Editing a minibinder against a DUF488 domain-containing protein

Target, a DUF488 domain-containing protein: MIKLYTIGFTEKPAEKFFNLLKTAGVKKIIDTRINNVSQLAGFAKGSDLRFFAREIGNMSYEHNIDFAPTKELLTKYRDKKMSWEEYEVGYLNLLDIRRVAQKTNIEKLHEHCLLCSEHTPEKCHRRLLAEYLKHVKSDIEIIHLIK

Starting binder, 71 residues: NERDRRFIRAAYRQAEESLYMAEYLEEMAREARERGDSEEEVEFYERKARLFAQYAKFFRRKAEKVEERLQ

The site combined a hydrophobic patch (target Phe18, Phe43, Phe51, Phe52 and Ile56) with loop residues such as Pro13 and Leu40 and the charges of Lys45, Asp48 and Glu55. Two binder helices lay across it. All structures and binding outcomes here were model predictions, so experiments might show something different. Each variant was made from the baseline, meaning the best design so far, and compared with it.

1. With aspartate in place of Leu51 and methionine in place of Gln54, the binder's predicted affinity fell sharply. Leu51 had rested against target Lys12 and Pro13, whereas aspartate hydrogen-bonded to the target's Glu11 backbone. Met54 reached target Pro13, but binder Tyr55 lost its packing there and on Ala14. The new contacts apparently did not repay the lost ones.

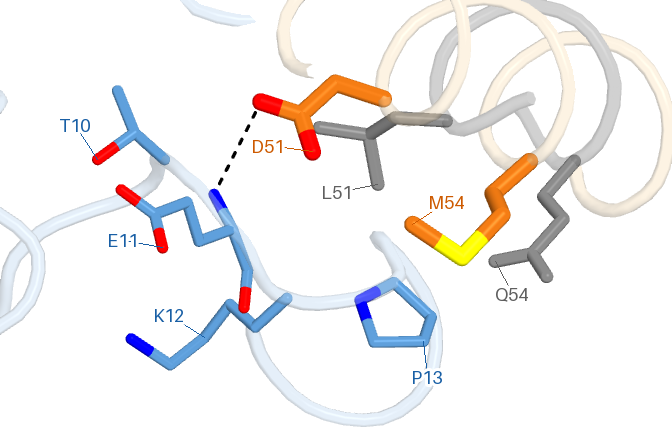
Aspartate in place of binder Leu51 and methionine in place of Gln54, with old side chains gray, new ones orange and target Thr10, Glu11, Lys12 and Pro13 blue. Throughout, dashed lines are the polar contacts of just the one model drawn; a bond that most other predictions lack is treated as absent in the text.

2. Tyrosine in place of Ala11 and isoleucine in place of Tyr55 seemed to diminish predicted affinity greatly. Ala11 had only grazed target Phe52, while Tyr55 had covered target Pro13, Ala14 and Phe43. The variant could not be placed reliably, so crowding and the loss of a broad ring were only possible explanations.

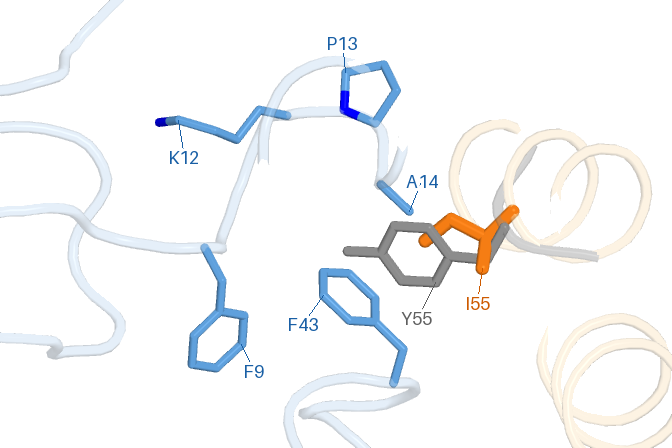
Isoleucine in place of binder Tyr55, overlaid on the baseline pose near target Pro13, Ala14 and Phe43.

3. Valine in place of Ala10 and histidine in place of Phe58 — predicted call: much worse. Ala10 had touched target Phe51 and Phe52, and Phe58 had nestled among target Ala14, Glu15, Phe18 and Ile56. No dependable complex emerged, though histidine may have been too polar for that largely hydrophobic spot.

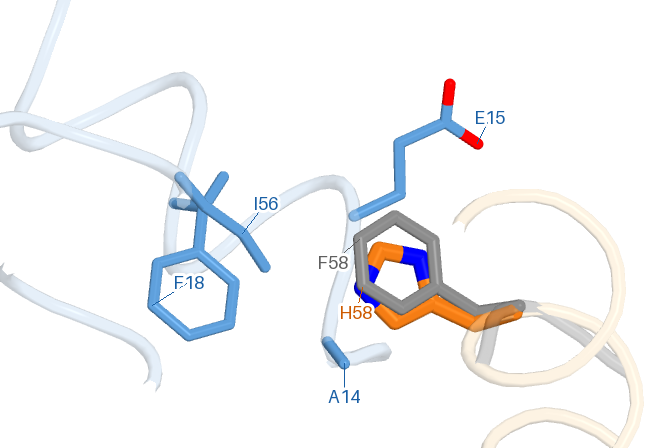
Histidine in place of binder Phe58, overlaid on the baseline pose near target Ala14, Glu15, Phe18 and Ile56.

4. For methionine in place of Gln14 and tyrosine in place of Lys48, the predicted binding verdict was favorable. Gln14 had hydrogen-bonded to target Asp48 and the Phe43 backbone. Methionine gave up those bonds and packed against target Phe43, Asp48 and Phe52, where a flexible nonpolar chain plausibly suited the rings. Lys48 had brushed target Thr10, and tyrosine also grazed Leu40. Neither edit was isolated, and both entered the baseline.

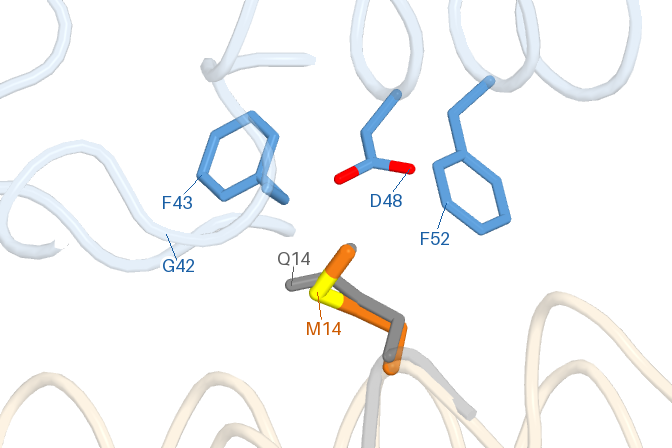
Methionine in place of binder Gln14, beside target Gly42, Phe43, Asp48 and Phe52.

5. Modelled binding with histidine in place of Arg3 and lysine in place of Leu51 deteriorated badly. Histidine lost Arg3's salt bridge to target Glu55, a likely cost. Leu51 had lightly touched target Glu11, Lys12 and Pro13, while lysine skimmed Phe9 and Leu40. A bridge gained between binder Arg47 and target Glu11 did not compensate.

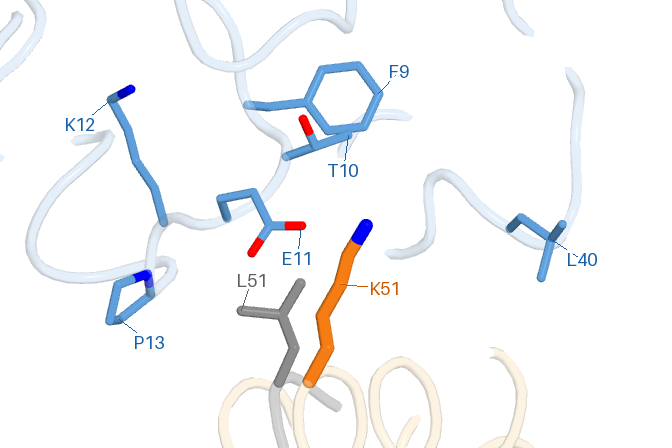
Lysine in place of binder Leu51, near target Phe9 through Pro13 and Leu40.

6. With alanine in place of Phe7 and methionine in place of Tyr55, computed affinity dropped steeply. Phe7 had lain against target Phe51, Phe52, Glu55 and Ile56, and Tyr55 against target Pro13, Ala14 and Phe43. The new pose was uncertain, but taking a ring from each helix probably removed too much packing.

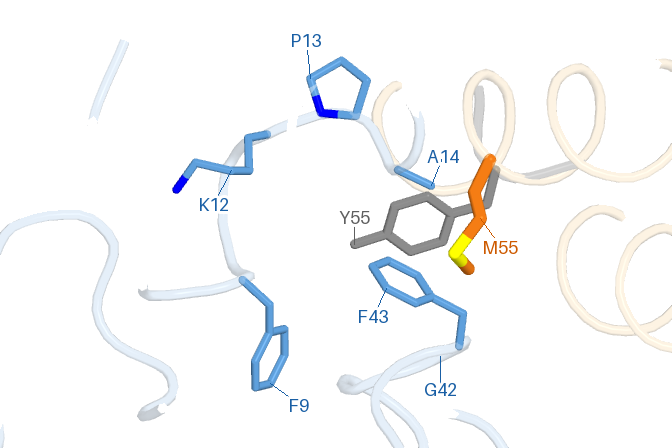
Methionine in place of binder Tyr55, superimposed on the baseline pose by target Pro13, Ala14 and Phe43.

7. Tryptophan in place of Met14 and phenylalanine in place of Tyr55 seemed to weaken predicted binding severely. No trustworthy pose showed why. Tryptophan may have been too bulky where methionine had fitted against target Phe43, Asp48 and Phe52, or binder Tyr55's hydroxyl may have mattered.

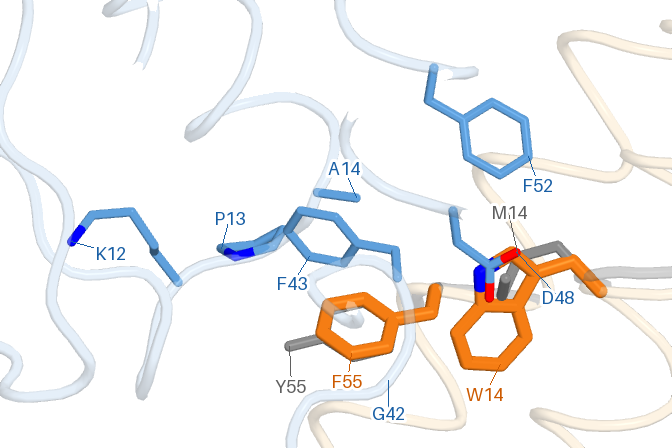
Tryptophan in place of binder Met14 and phenylalanine in place of Tyr55, with target Pro13, Ala14, Phe43, Asp48 and Phe52.

8. Leucine in place of Arg3 and tyrosine in place of Phe58 — computed call: far worse. Leucine could not supply arginine's charge to target Glu55, and tyrosine added a hydroxyl to a ring that had sat by target Phe18 and Ile56. Either could have hurt, and the binding geometry was unresolved.

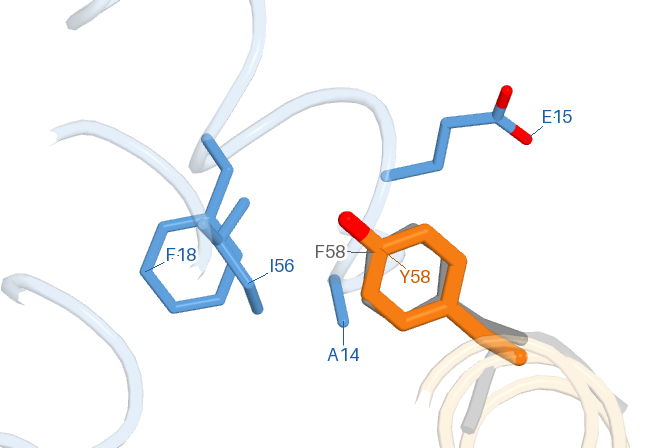
Tyrosine in place of binder Phe58, with target Ala14, Glu15, Phe18 and Ile56.

9. For tyrosine in place of binder Phe52 and aspartate in place of Phe59, the modelled verdict was strongly unfavorable. The first ring had covered target Leu40 and Gly42, the second target Phe43 and Phe52. Burying a carboxylate against aromatic rings looked the likelier problem, although there was no reliable structure to check.

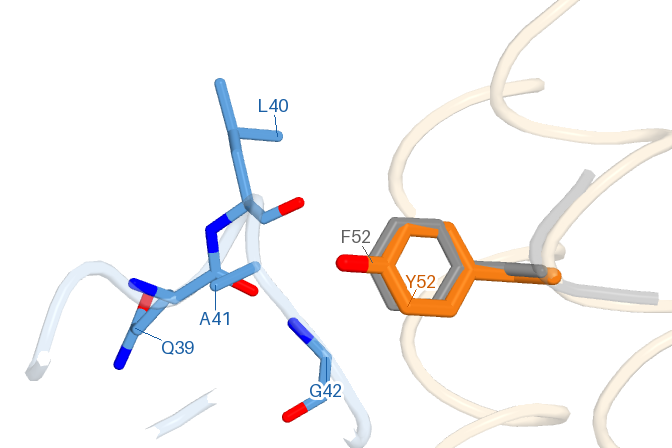
Tyrosine in place of binder Phe52, overlaid on the baseline pose by target Gln39 through Gly42.

10. Predicted binding with lysine in place of Phe7 and isoleucine in place of Glu17 deteriorated greatly. Removing Glu17 might have eased repulsion from target Asp48, but lysine put a charge where Phe7 had met target Phe51, Phe52 and Ile56. With the binder's placement uncertain, that mismatch remained an inference.

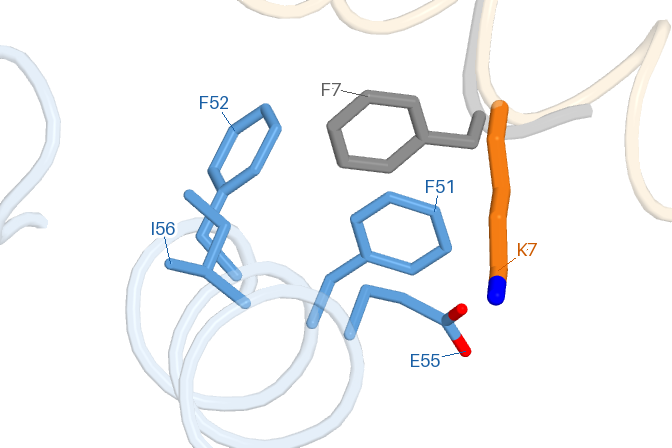
Lysine in place of binder Phe7, superimposed on the baseline pose by target Phe51, Phe52, Glu55 and Ile56.

11. With glutamine in place of Phe7 and tyrosine in place of Phe44, expected affinity fell a long way. Again no convincing pose emerged. Phe44 had only brushed target Leu40, so suspicion fell mainly on trading binder Phe7's extensive hydrophobic contact for a polar amide.

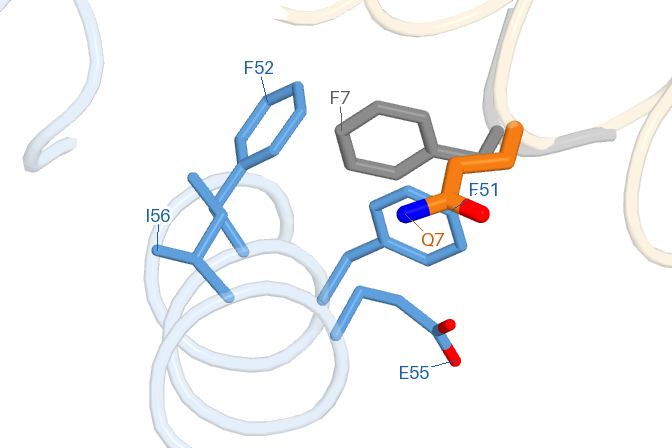
Glutamine in place of binder Phe7, overlaid on the baseline pose by target Phe51, Phe52, Glu55 and Ile56.

12. Glutamate in place of Ala10 and arginine in place of Glu64 seemed to enhance predicted affinity. Glutamate kept alanine's packing against target Phe51 and Phe52, perhaps through its methylene groups, but brought a like charge near target Asp48. Binder position 64 had no lasting target contact before or after. The contacts did not explain the gain, and both edits joined the baseline.

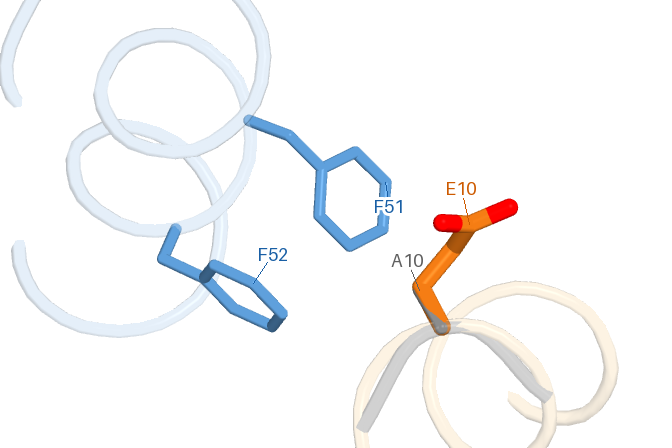
Glutamate in place of binder Ala10, beside target Phe51 and Phe52.

13. Isoleucine in place of Arg3 and leucine in place of Glu17 — predicted call: much worse. In this baseline, Arg3 had formed a salt bridge with target Glu55, and Glu17 another with target Lys45. Hydrocarbon side chains could replace neither, a plausible cause, though the variant's pose was unreliable.

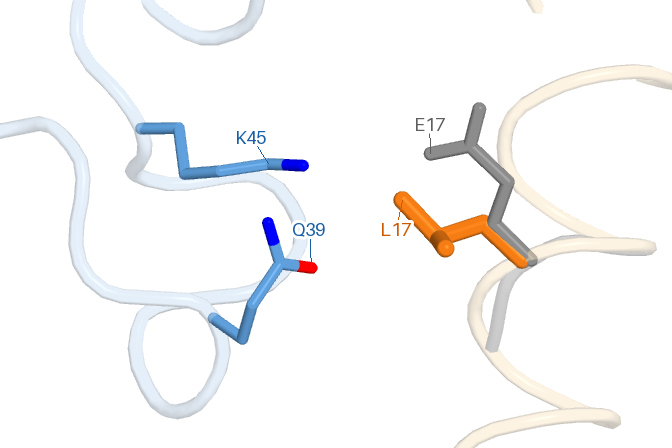
Leucine in place of binder Glu17, superimposed on the baseline pose near target Gln39 and Lys45.

14. For lysine in place of Arg47 and tyrosine in place of Phe58, the computed verdict was unfavorable. Neither side chain at binder position 47 engaged the target steadily, and tyrosine kept phenylalanine's contacts with target Ala14, Glu15, Phe18 and Ile56. Those unchanged contacts left the loss unexplained, though partly burying a hydroxyl could have carried a cost.

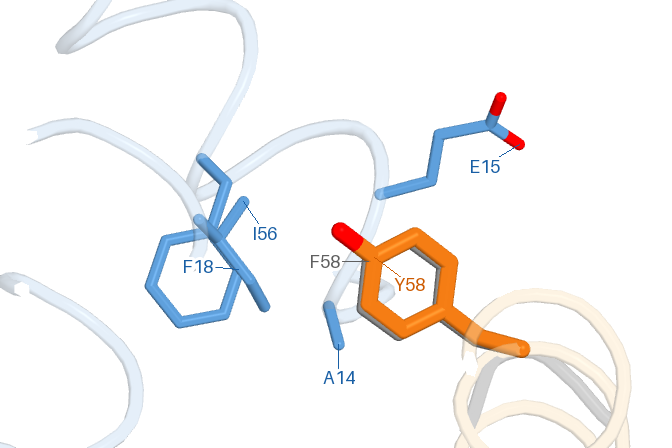
Tyrosine in place of binder Phe58, among target Ala14, Glu15, Phe18 and Ile56.

15. Modelled binding with tyrosine in place of Phe58 and leucine in place of Lys62 remained comparable. Binder Tyr58 and Phe7 both lost touch with target Ile56, while Leu62 packed against it where lysine had made no stable contact. Binder Phe59 also reached target Ala14. Gains and losses may have cancelled, and the baseline was kept.

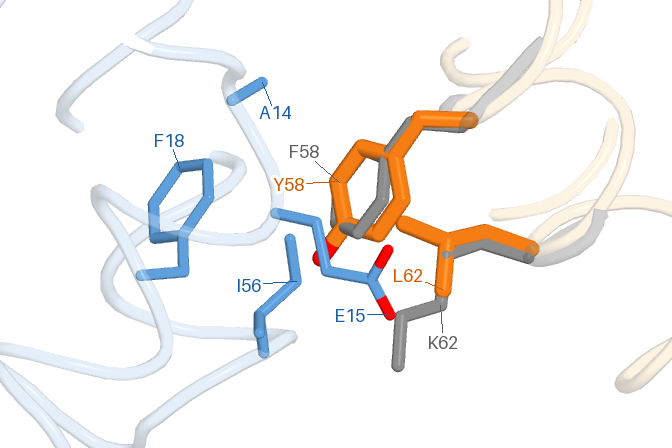
Tyrosine in place of binder Phe58 and leucine in place of Lys62, with target Ala14, Glu15, Phe18 and Ile56.

16. With serine in place of Ala22 and tyrosine in place of Phe58, predicted affinity fell. Binder position 22 stayed off the interface, Tyr58 retained phenylalanine's partners, and binder Phe59 gained contact with target Ala14. The recurring hydroxyl was the natural suspect, although serine also favors helices less than alanine does.

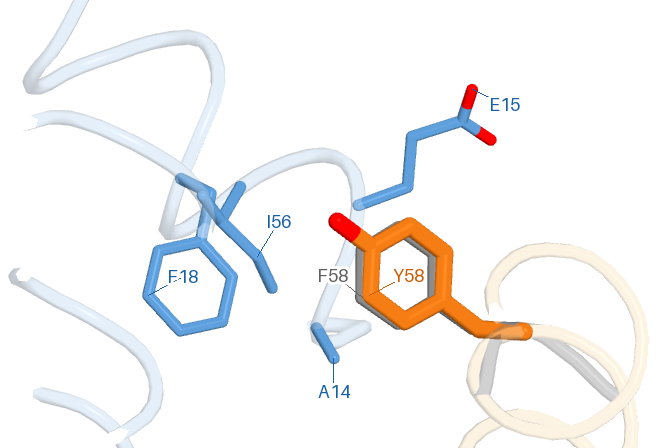
Tyrosine in place of binder Phe58, beside target Ala14, Glu15, Phe18 and Ile56.

17. Leucine in place of Arg3 and tryptophan in place of Phe7 seemed to diminish computed affinity sharply. Tryptophan kept phenylalanine's contacts with target Phe51, Phe52, Glu55 and Ile56, whereas leucine lost both the packing and the salt bridge with target Glu55. That pointed toward the missing arginine without clearing the larger ring.

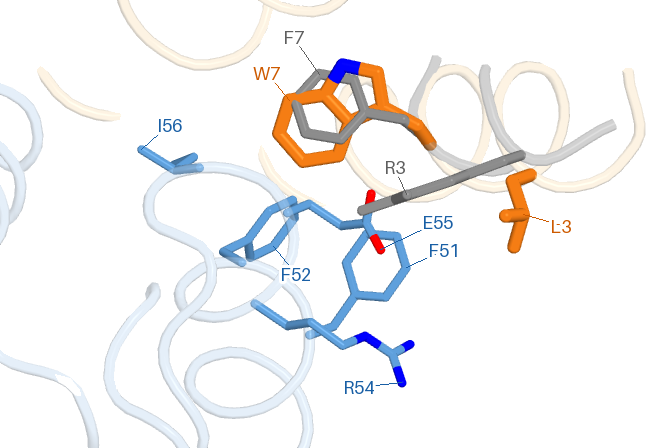
Tryptophan in place of binder Phe7 and leucine in place of Arg3, with target Phe51, Phe52, Arg54, Glu55 and Ile56.

The best design was variant 12, which carried Glu10, Met14, Tyr48 and Arg64 and was predicted to bind far better than the start: NERDRRFIREAYRMAEESLYMAEYLEEMAREARERGDSEEEVEFYERYARLFAQYAKFFRRKARKVEERLQ

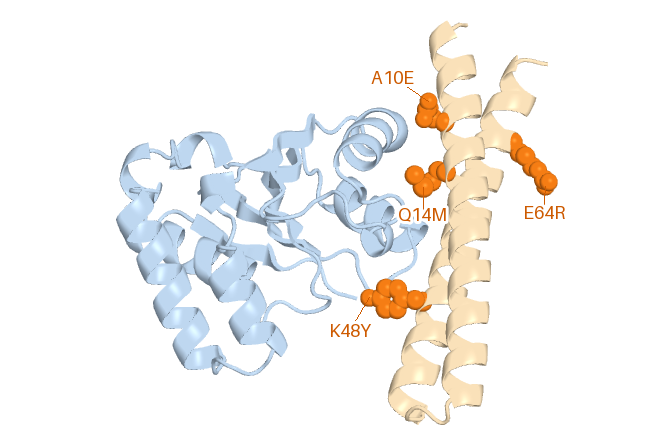
The whole final complex, with the target pale blue, the binder pale orange and side chains that differ from the start as orange spheres.

The predictions favored an aromatic core on the binder: Phe7 against target Phe51, Phe52 and Ile56; Tyr55 over target Pro13, Ala14 and Phe43; and Phe58 by target Phe18 and Ile56. Binder Phe59 covered target Phe43 and Phe52, while binder Phe52 and Tyr48 met target Leu40. Flexible, nonpolar methionine suited binder position 14, and position 10 had room for glutamate.

Around that core, the favored design offered complementary charges, with binder Arg3, Arg13, Glu17 and Arg61 pairing with target Glu55, Asp48, Lys45 and Glu15, respectively. Since edits always came in pairs, each single-position preference remained an inference. Within that limit, the predictions argued against replacing binder Arg3, Phe7 or Tyr55, putting a charge at binder positions 51 or 59, or making the ring at position 58 more polar.